Let's begin with the starting design, an antibody Fv that sits against the strands and neighboring loops of Rof, a transcriptional antiterminator from Gammaproteobacteria.

Here is the target: MTSDYTPISCELYSEYELAIMRGRTLKVRWKDRYGMDRVETLRPTDLRTRRHAEFMIARNQLGQRRVLRLDRIVETQERGEA

And here is the starting design: VH: QVQLQESGPGLVKPSETLSLTCTVSGFITRYDYFHWVRQAPGKGLEWLGVINYNGNTVYNTPFTSRLTISVDTSKNQFSLKLSSVTAADTAVYYCAREDDDFLLHWGQGTLVTVSS VL: EIVLTQSPDFQSVTPKEKVTITCRASQSVEDLLHWYQQKPDQSPKLLIKHASTLASGIPSRFSGSGSGTDFTLTINSLEAEDAATYYCQQSEGVPDTFGQGTKLEIK

Predicted starting complex, target first:
């Protein structure tokens, strides 16, 4: 990753922390490591900071692990919004 | 229990286009990313590119001008075209299905020889 | 591009011995490092995912360790069927990259 990371707001970061603490599931749209749009239902499990970028670690409905750069998350909705 | 199977001509002439198809057992879903990886005889694995269910692609840098990967979800197939081939493109070509971020399911591989 | 350098390139080994193969990344890949086994005339097969998690159906004599830039694949008590080439692969950066491979032969 380059130095082009743009930190998300503290308010949004806290929303993600709360989702983790409460075991919430989110419908998330994001740009993946290939720059492709991805929309999945994710259960976030951790937030990590590395190389001056912040990441969400999550599991999807198939149990697959996802690592999302926080500034590349486009939209989130809590479970049941579909 | 074959998940992926490559098919296509095994012999291609220099300067022509190499064309391969990978047939996926079951349905292609929004979770699927498919990769092409090749291996020249006696050499290591070389990542060529990736495609998602929507047809979005990323190619390895040396191949960006010659490689086209496409997907036809109605046929459960994705394909590779590599133009302007030379002897250096002789290799076993593998298709692979990503699970999480690793390549769990691999096709059996198909040898493509570039020769006059 | 993240370069993965494996060591050794080749090793001739005796059955029942312990074998260690290393993979060094040119920059950190965290735990996004995977190991594959490729037997002669076969496609690669996933052995270890995320540095240390054994893939389904893989014998427990295989193990992986490491994080960041330095990773190790260990085969405890080598068996004849383990004669193969082993590759590390990273999924942190784009393009995906493989190590150059480590070929194990049985004496």
């Amino acid at each position: 990753m380059t130095s082009d990371y743009t930190p998300i707001s503290c308010e949004l970061y806290s929303e993600y922390e709360l989702a983790i603490m409460r075991g919430r599931t989110l419908k998330v749209r994001w740009k993946d490591r290939y720059g492709m749009d991805r929309v999945e239902t994710l259960r976030p499990t951790d937030l990590r900071t590395r190389r001056h970028a912040e990441f969400m670690i999550a599991r999807n409905q198939l149990g697959q692990r996802r690592v999302l750069r926080l500034d590349r998350i486009v939209e989130t909705q809590e479970r049941g919004e579909a | 229990q074959v998940q992926l199977q490559e098919s296509g001509p095994g012999l291609v002439k220099p300067s022509e286009t190499l064309s391969l198809t990978c047939t996926v057992s079951g349905f292609i879903t929004r979770y699927d990313y498919f990769h092409w990886v090749r291996q020249a005889p006696g050499k290591g694995l070389e990542w060529l590119g990736v495609i998602n269910y929507n047809g979005n692609t990323v190619y390895n840098t040396p191949f960006t001008s010659r490689l086209t990967i496409s997907v036809d979800t109605s046929k459960n197939q994705f394909s590779l075209k590599l133009s302007s081939v030379t002897a250096a493109d002789t290799a076993v070509y593998y298709c692979a299905r990503e699970d999480d971020d690793f390549l769990l399911h691999w096709g059996q591989g198909t040898l493509v020889t570039v020769s006059s | 591009e993240i370069v993965l350098t494996q060591s050794p390139d080749f090793q001739s080994v005796t059955p029942k011995e312990k074998v260690t193969i290393t993979c060094r990344a040119s920059q950190s890949v965290e735990d996004l490092l995977h190991w594959y086994q490729q037997k002669p005339d076969q496609s690669p097969k996933l052995l270890i995912k995320h540095a240390s998690t054994l893939a389904s159906g893989i014998p427990s004599r295989f193990s992986g360790s490491g994080s960041g830039t330095d990773f190790t694949l260990t085969i405890n008590s080598l068996e004849a069927e383990d004669a193969a080439t082993y590759y590390c692969q990273q999924s942190e950066g784009v393009p995906d990259t493989f190590g150059q491979g480590t070929k194990l032969e049985i004496k």

Every structure and binding outcome here is a computed prediction, not a measurement. Binder residues carry H: or L: for the heavy or light chain, target residues have no prefix, and numbering runs sequentially along each chain.

The heavy chain gathers around Tyr34 and Met36, while CDR-H3 reaches Gln64 and Arg65. The light chain faces Arg33, Arg50 and Arg65. We compare each variant with the parent sequence, meaning the best design so far.

## Design 1: H:Tyr33Asp

In CDR-H1, H:Tyr33 hydrogen-bonds to Asp32 and Arg38 and rests against Tyr34, Met36 and Arg38. With aspartate here, predicted binding is weaker. The new carboxylate pairs with Arg38 but lies close to Asp32, so repulsion and lost ring packing probably outweigh the salt bridge.

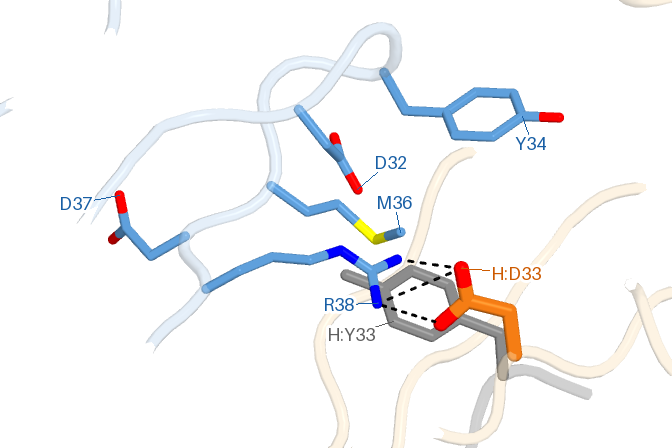
H:Tyr33Asp beside Asp32, Tyr34, Met36 and Arg38, with the old side chain gray, the new one orange and target residues blue. Dashes in these pictures mark polar contacts in a single prediction; a bond that most other predictions lack is treated as absent in the text.

## Design 2: L:Asp96Trp

Over in CDR-L3, L:Asp96 forms a salt bridge with Arg33 and a hydrogen bond to Tyr34. The tryptophan design is predicted to bind far worse. Its ring touches Tyr34 but makes neither polar interaction. H:Asp101 picks up Arg33, apparently without making up the loss.

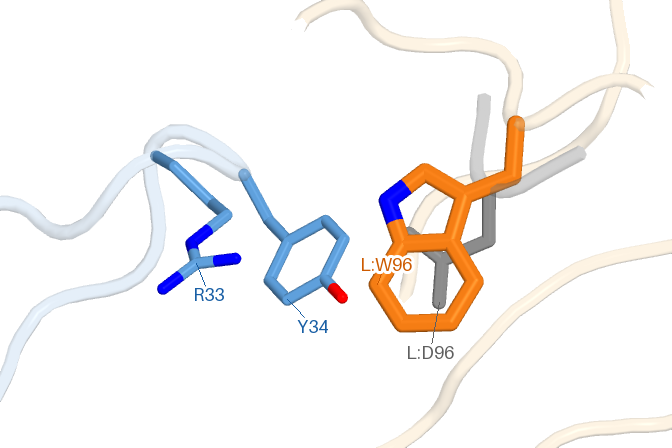
L:Asp96Trp with Arg33 and Tyr34.

## Design 3: L:Glu30Arg

L:Glu30, in CDR-L1, lies against Arg50 and pairs with its charge. Arginine here is predicted to impair binding severely. No reliable bound arrangement emerges, so repulsion from Arg50 is only a reasonable guess.

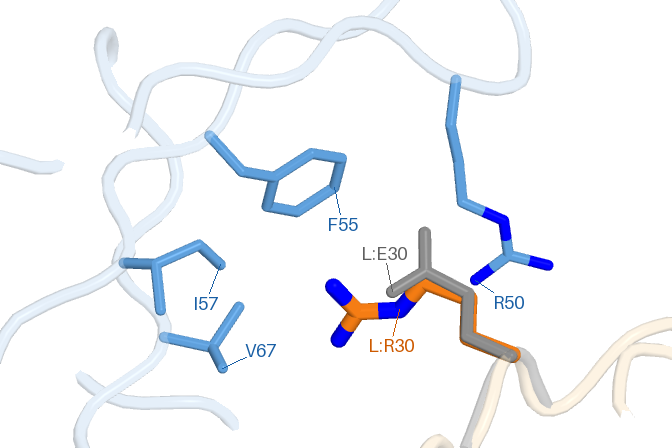
L:Glu30Arg superimposed on the parent's pose, near Arg50, Phe55, Ile57 and Val67.

## Design 4: H:Tyr33Trp

Now we enlarge the H:Tyr33 ring, which bonds to Asp32 and Arg38. This design underperforms badly in silico. Its placement is too uncertain to read contacts from, though the indole may fit poorly where the phenol sits.

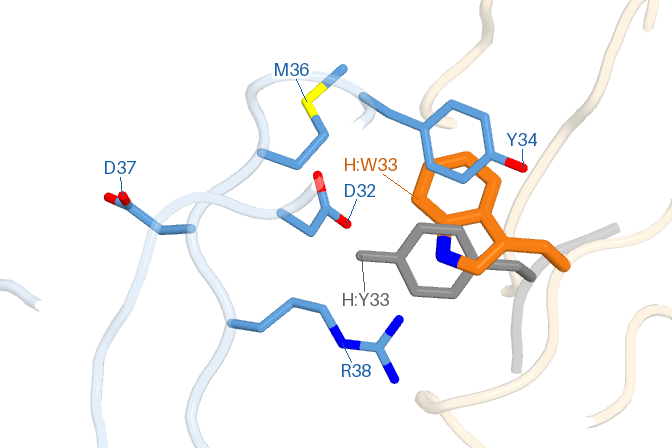
H:Tyr33Trp among Asp32, Tyr34, Met36 and Arg38.

## Design 5: L:Glu92Arg

From CDR-L3, L:Glu92 makes its own salt bridge to Arg50. Reversing its charge is predicted to diminish binding. The arginine finds no lasting partner, and H:Trp47 and L:Val94 lose their packing against Tyr34 and Arg33, respectively. A positive side chain seems ill suited to this basic surface.

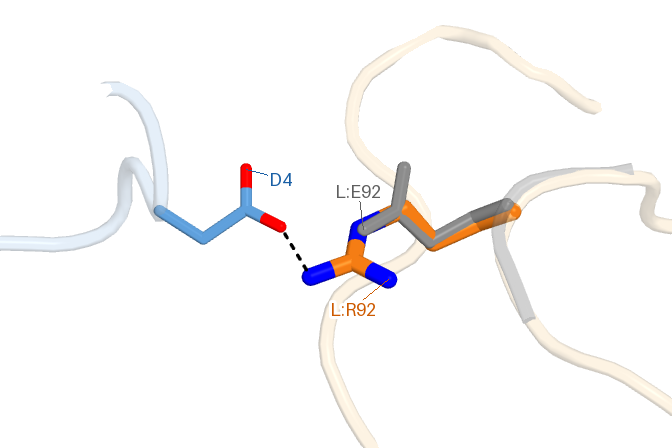
L:Glu92Arg near Asp4, with the parent overlaid on the new pose.

## Design 6: L:Glu30Asp

This substitution shortens L:Glu30, a partner of Arg50, by one methylene. The design is predicted to bind better. Aspartate keeps both the packing and the salt bridge, and nearby L:Ser28 now touches Arg51, perhaps because the shorter acid lets the loop settle closer. This becomes the parent sequence.

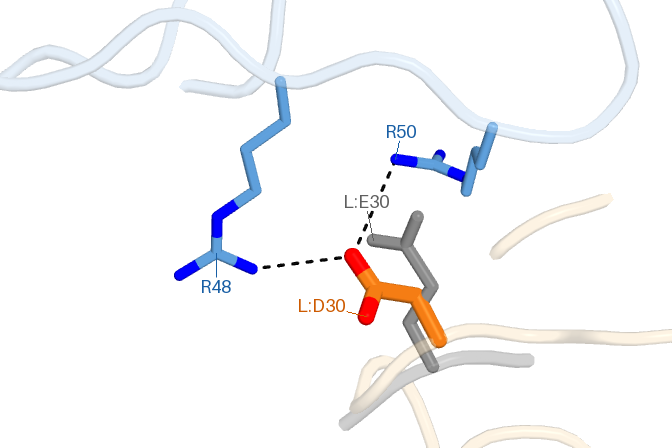
L:Glu30Asp with Arg48 and Arg50.

## Design 7: L:His50Trp

In CDR-L2, L:His50 leans on Arg65. Predicted binding is weaker with tryptophan. The larger ring still meets Arg65, but the parent's salt bridge between H:Glu98 and Arg38 disappears, suggesting that bulk here disturbs the fit elsewhere.

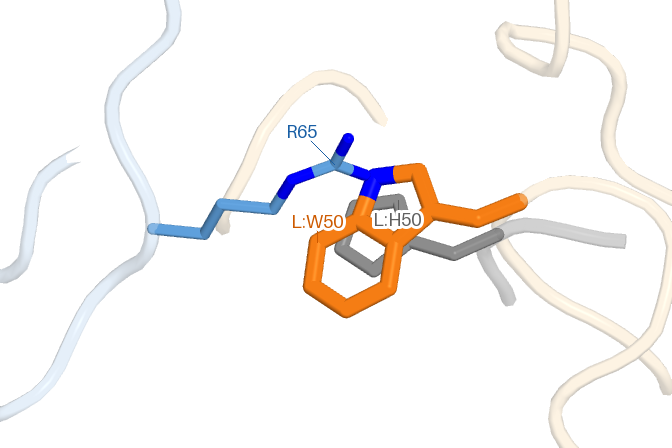
L:His50Trp next to Arg65.

## Design 8: H:Tyr33Trp

With L:Asp30 in place, tryptophan again replaces the tyrosine bonded to Asp32 and Arg38. Predicted binding is much weaker. The indole bonds to Asp32 and touches Tyr34 and Met36, but it lets go of Arg38, and the antibody shifts on the target. It seems unable to serve both charged neighbors as tyrosine does.

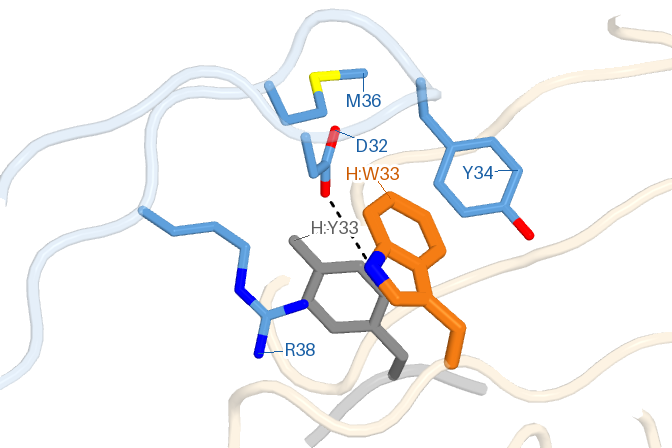
H:Tyr33Trp with Asp32, Tyr34, Met36 and Arg38.

## Design 9: L:Ser91Ala

L:Ser91, in CDR-L3, hydrogen-bonds to Arg33 through its backbone. Removing its hydroxyl is predicted to improve binding. The backbone bond stays, L:Asp31 gains a salt bridge to Arg48, and L:Glu92 settles against Arg50, although heavy-chain contacts with Gln61 and Met36 slip. A smaller, nonpolar residue may seat the light chain better. The parent sequence now carries L:Ser91Ala alongside L:Glu30Asp.

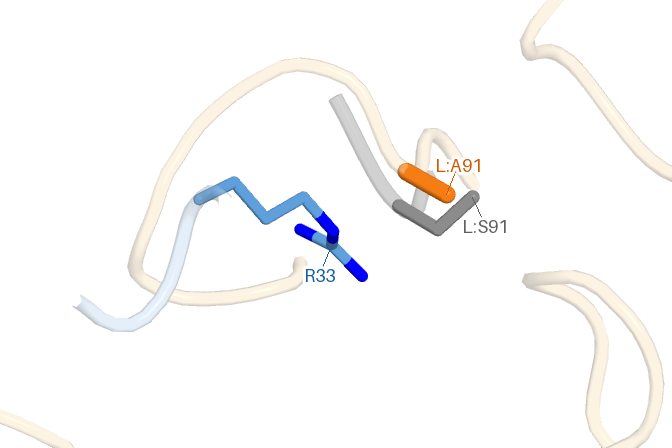
L:Ser91Ala beside Arg33.

## Design 10: L:Glu92Lys

In this parent, L:Glu92 pairs with both Arg50 and Arg51. Lysine is predicted to diminish binding sharply. It holds no stable contact, and L:Asp30 and L:Asp31 both lose Arg48. As with arginine, the likely problem is positive charge facing a positive patch.

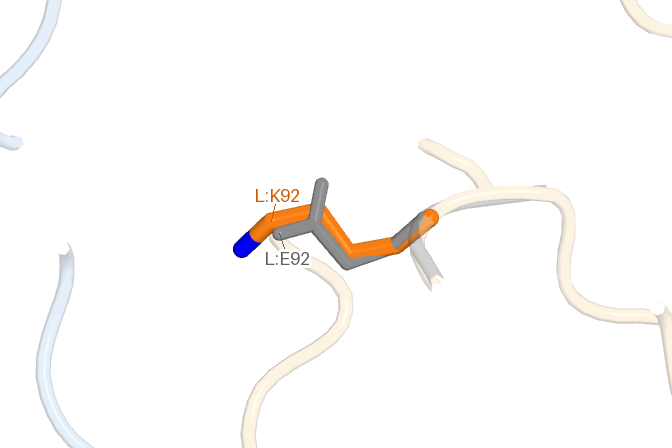
L:Glu92Lys with the parent overlaid on the new pose and no target residue near enough to show.

## Design 11: H:Asp100Gly

In CDR-H3, H:Asp100 touches Gln64 and Arg65 and bonds to the Arg65 backbone. With glycine, predicted binding is essentially unchanged. Its backbone bonds to Arg66 instead, and L:Leu32 meets Val67, which may offset the lost side chain. The parent keeps its aspartate.

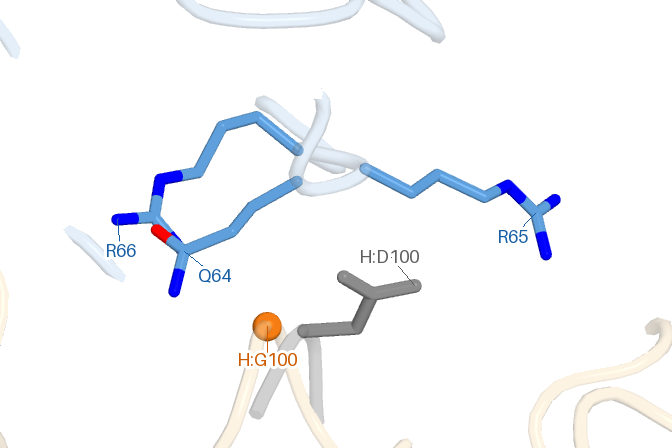
H:Asp100Gly along Gln64, Arg65 and Arg66.

## Design 12: L:Ala91Gln

L:Ala91 contacts Arg33 through its backbone alone. The glutamine design underperforms in silico. It keeps that bond and adds one to Tyr34, yet the light-chain contacts with Arg48 and Arg50 that arrived with alanine vanish. Small size seems to matter more here than extra hydrogen bonding.

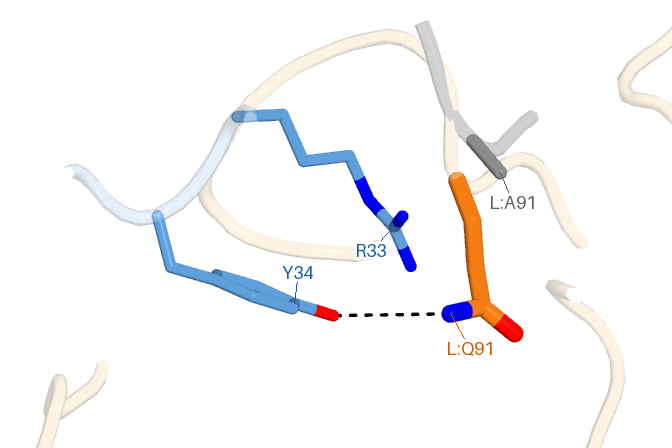
L:Ala91Gln with Arg33 and Tyr34.

## Design 13: L:His50Gln

L:His50 now hydrogen-bonds to Arg65 as well as resting on it. Glutamine leaves predicted binding about the same. It retains the packing without the bond, so that bond probably adds little. Histidine stays in the parent.

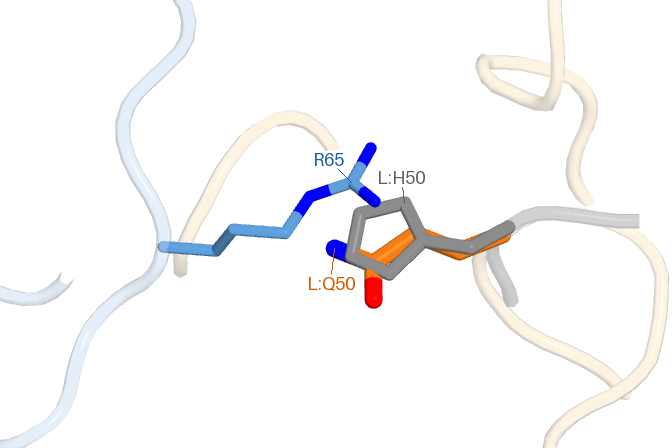
L:His50Gln beside Arg65.

## Design 14: L:His50Tyr

What about tyrosine in place of that same Arg65 partner? It is predicted to impair binding. The ring still lies against Arg65, but L:Asp30 loses Arg48 and L:Glu92 loses its packing against Arg50. Taken with tryptophan and glutamine, this suggests limited room for large rings.

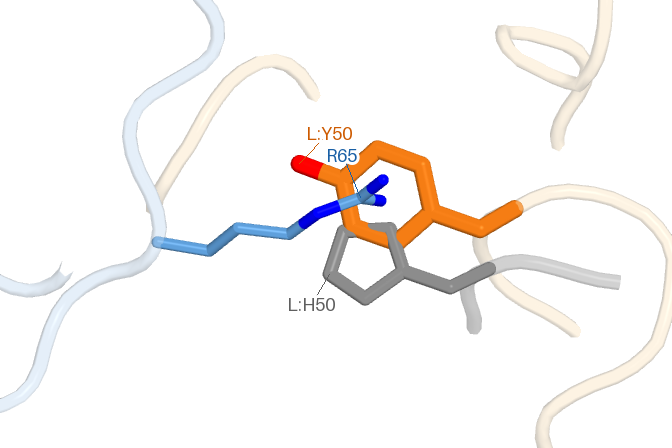
L:His50Tyr with Arg65.

## Design 15: L:Ser52Thr

L:Ser52 lies in CDR-L2 with no persistent target contact. Threonine makes no appreciable difference to predicted binding. It doesn't engage Rof either, so the added methyl presumably sits outside the interface. We keep the parent.

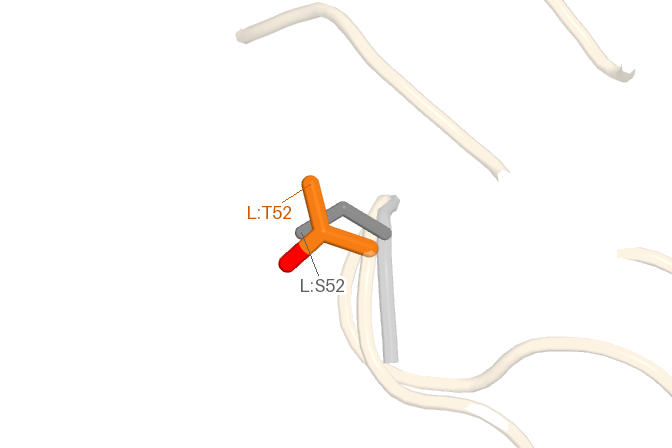
L:Ser52Thr, with no target residue close enough to draw.

## Design 16: H:Tyr33Leu

Here leucine replaces H:Tyr33, which nestles among Asp32, Tyr34, Met36 and Arg38. The design is predicted to bind far worse. Leucine reaches only Tyr34, and contacts from H:Asp100 loosen too. Hydrophobicity alone apparently cannot stand in for the ring and its hydroxyl.

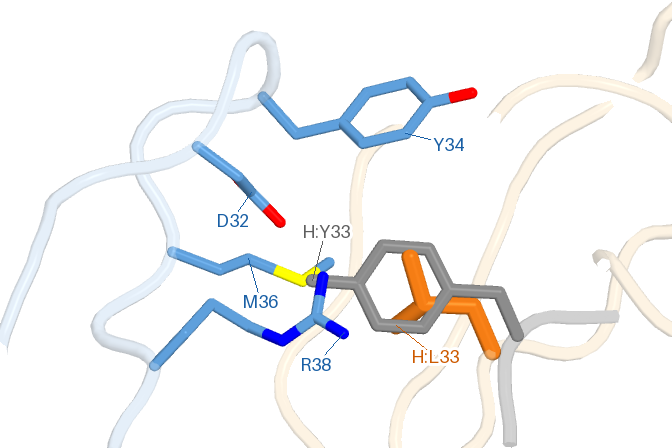
H:Tyr33Leu amid Asp32, Tyr34, Met36 and Arg38.

## What Rof wants from a binder

The best design in this series combines L:Glu30Asp and L:Ser91Ala. It is predicted to bind far better than the start, and its interface is modelled with confidence.

Here is its sequence: VH: QVQLQESGPGLVKPSETLSLTCTVSGFITRYDYFHWVRQAPGKGLEWLGVINYNGNTVYNTPFTSRLTISVDTSKNQFSLKLSSVTAADTAVYYCAREDDDFLLHWGQGTLVTVSS VL: EIVLTQSPDFQSVTPKEKVTITCRASQSVDDLLHWYQQKPDQSPKLLIKHASTLASGIPSRFSGSGSGTDFTLTINSLEAEDAATYYCQQAEGVPDTFGQGTKLEIK

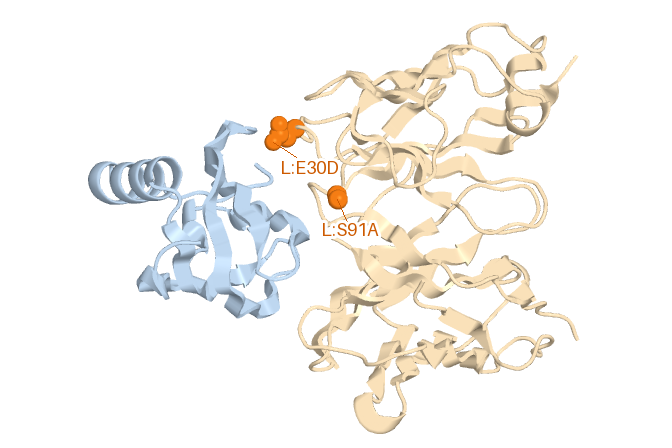
The whole final complex, with Rof pale blue, the binder pale orange, and the L:Glu30Asp and L:Ser91Ala side chains as orange spheres.

So what do the predictions favor? On the heavy chain, they favor H:Tyr33, which packs against Tyr34 and Met36 while bonding to Asp32 and Arg38. On the light chain, they favor acids facing Rof's arginines: L:Asp96 at Arg33, L:Glu92 at Arg50 and Arg51, and the short L:Asp30 at Arg48 and Arg50. They also prefer a small alanine at L:91 and a medium-sized histidine or glutamine at L:50. Glycine at H:100 and threonine at L:52 are tolerated.

They disfavor positive charge at L:30 or L:92, large aromatics at L:50, tryptophan at L:96, glutamine at L:91, and every tested replacement of H:Tyr33. In these models, Rof wants a well-fitted tyrosine and a spread of acidic side chains, with neighbors small enough to let those acids reach its arginines.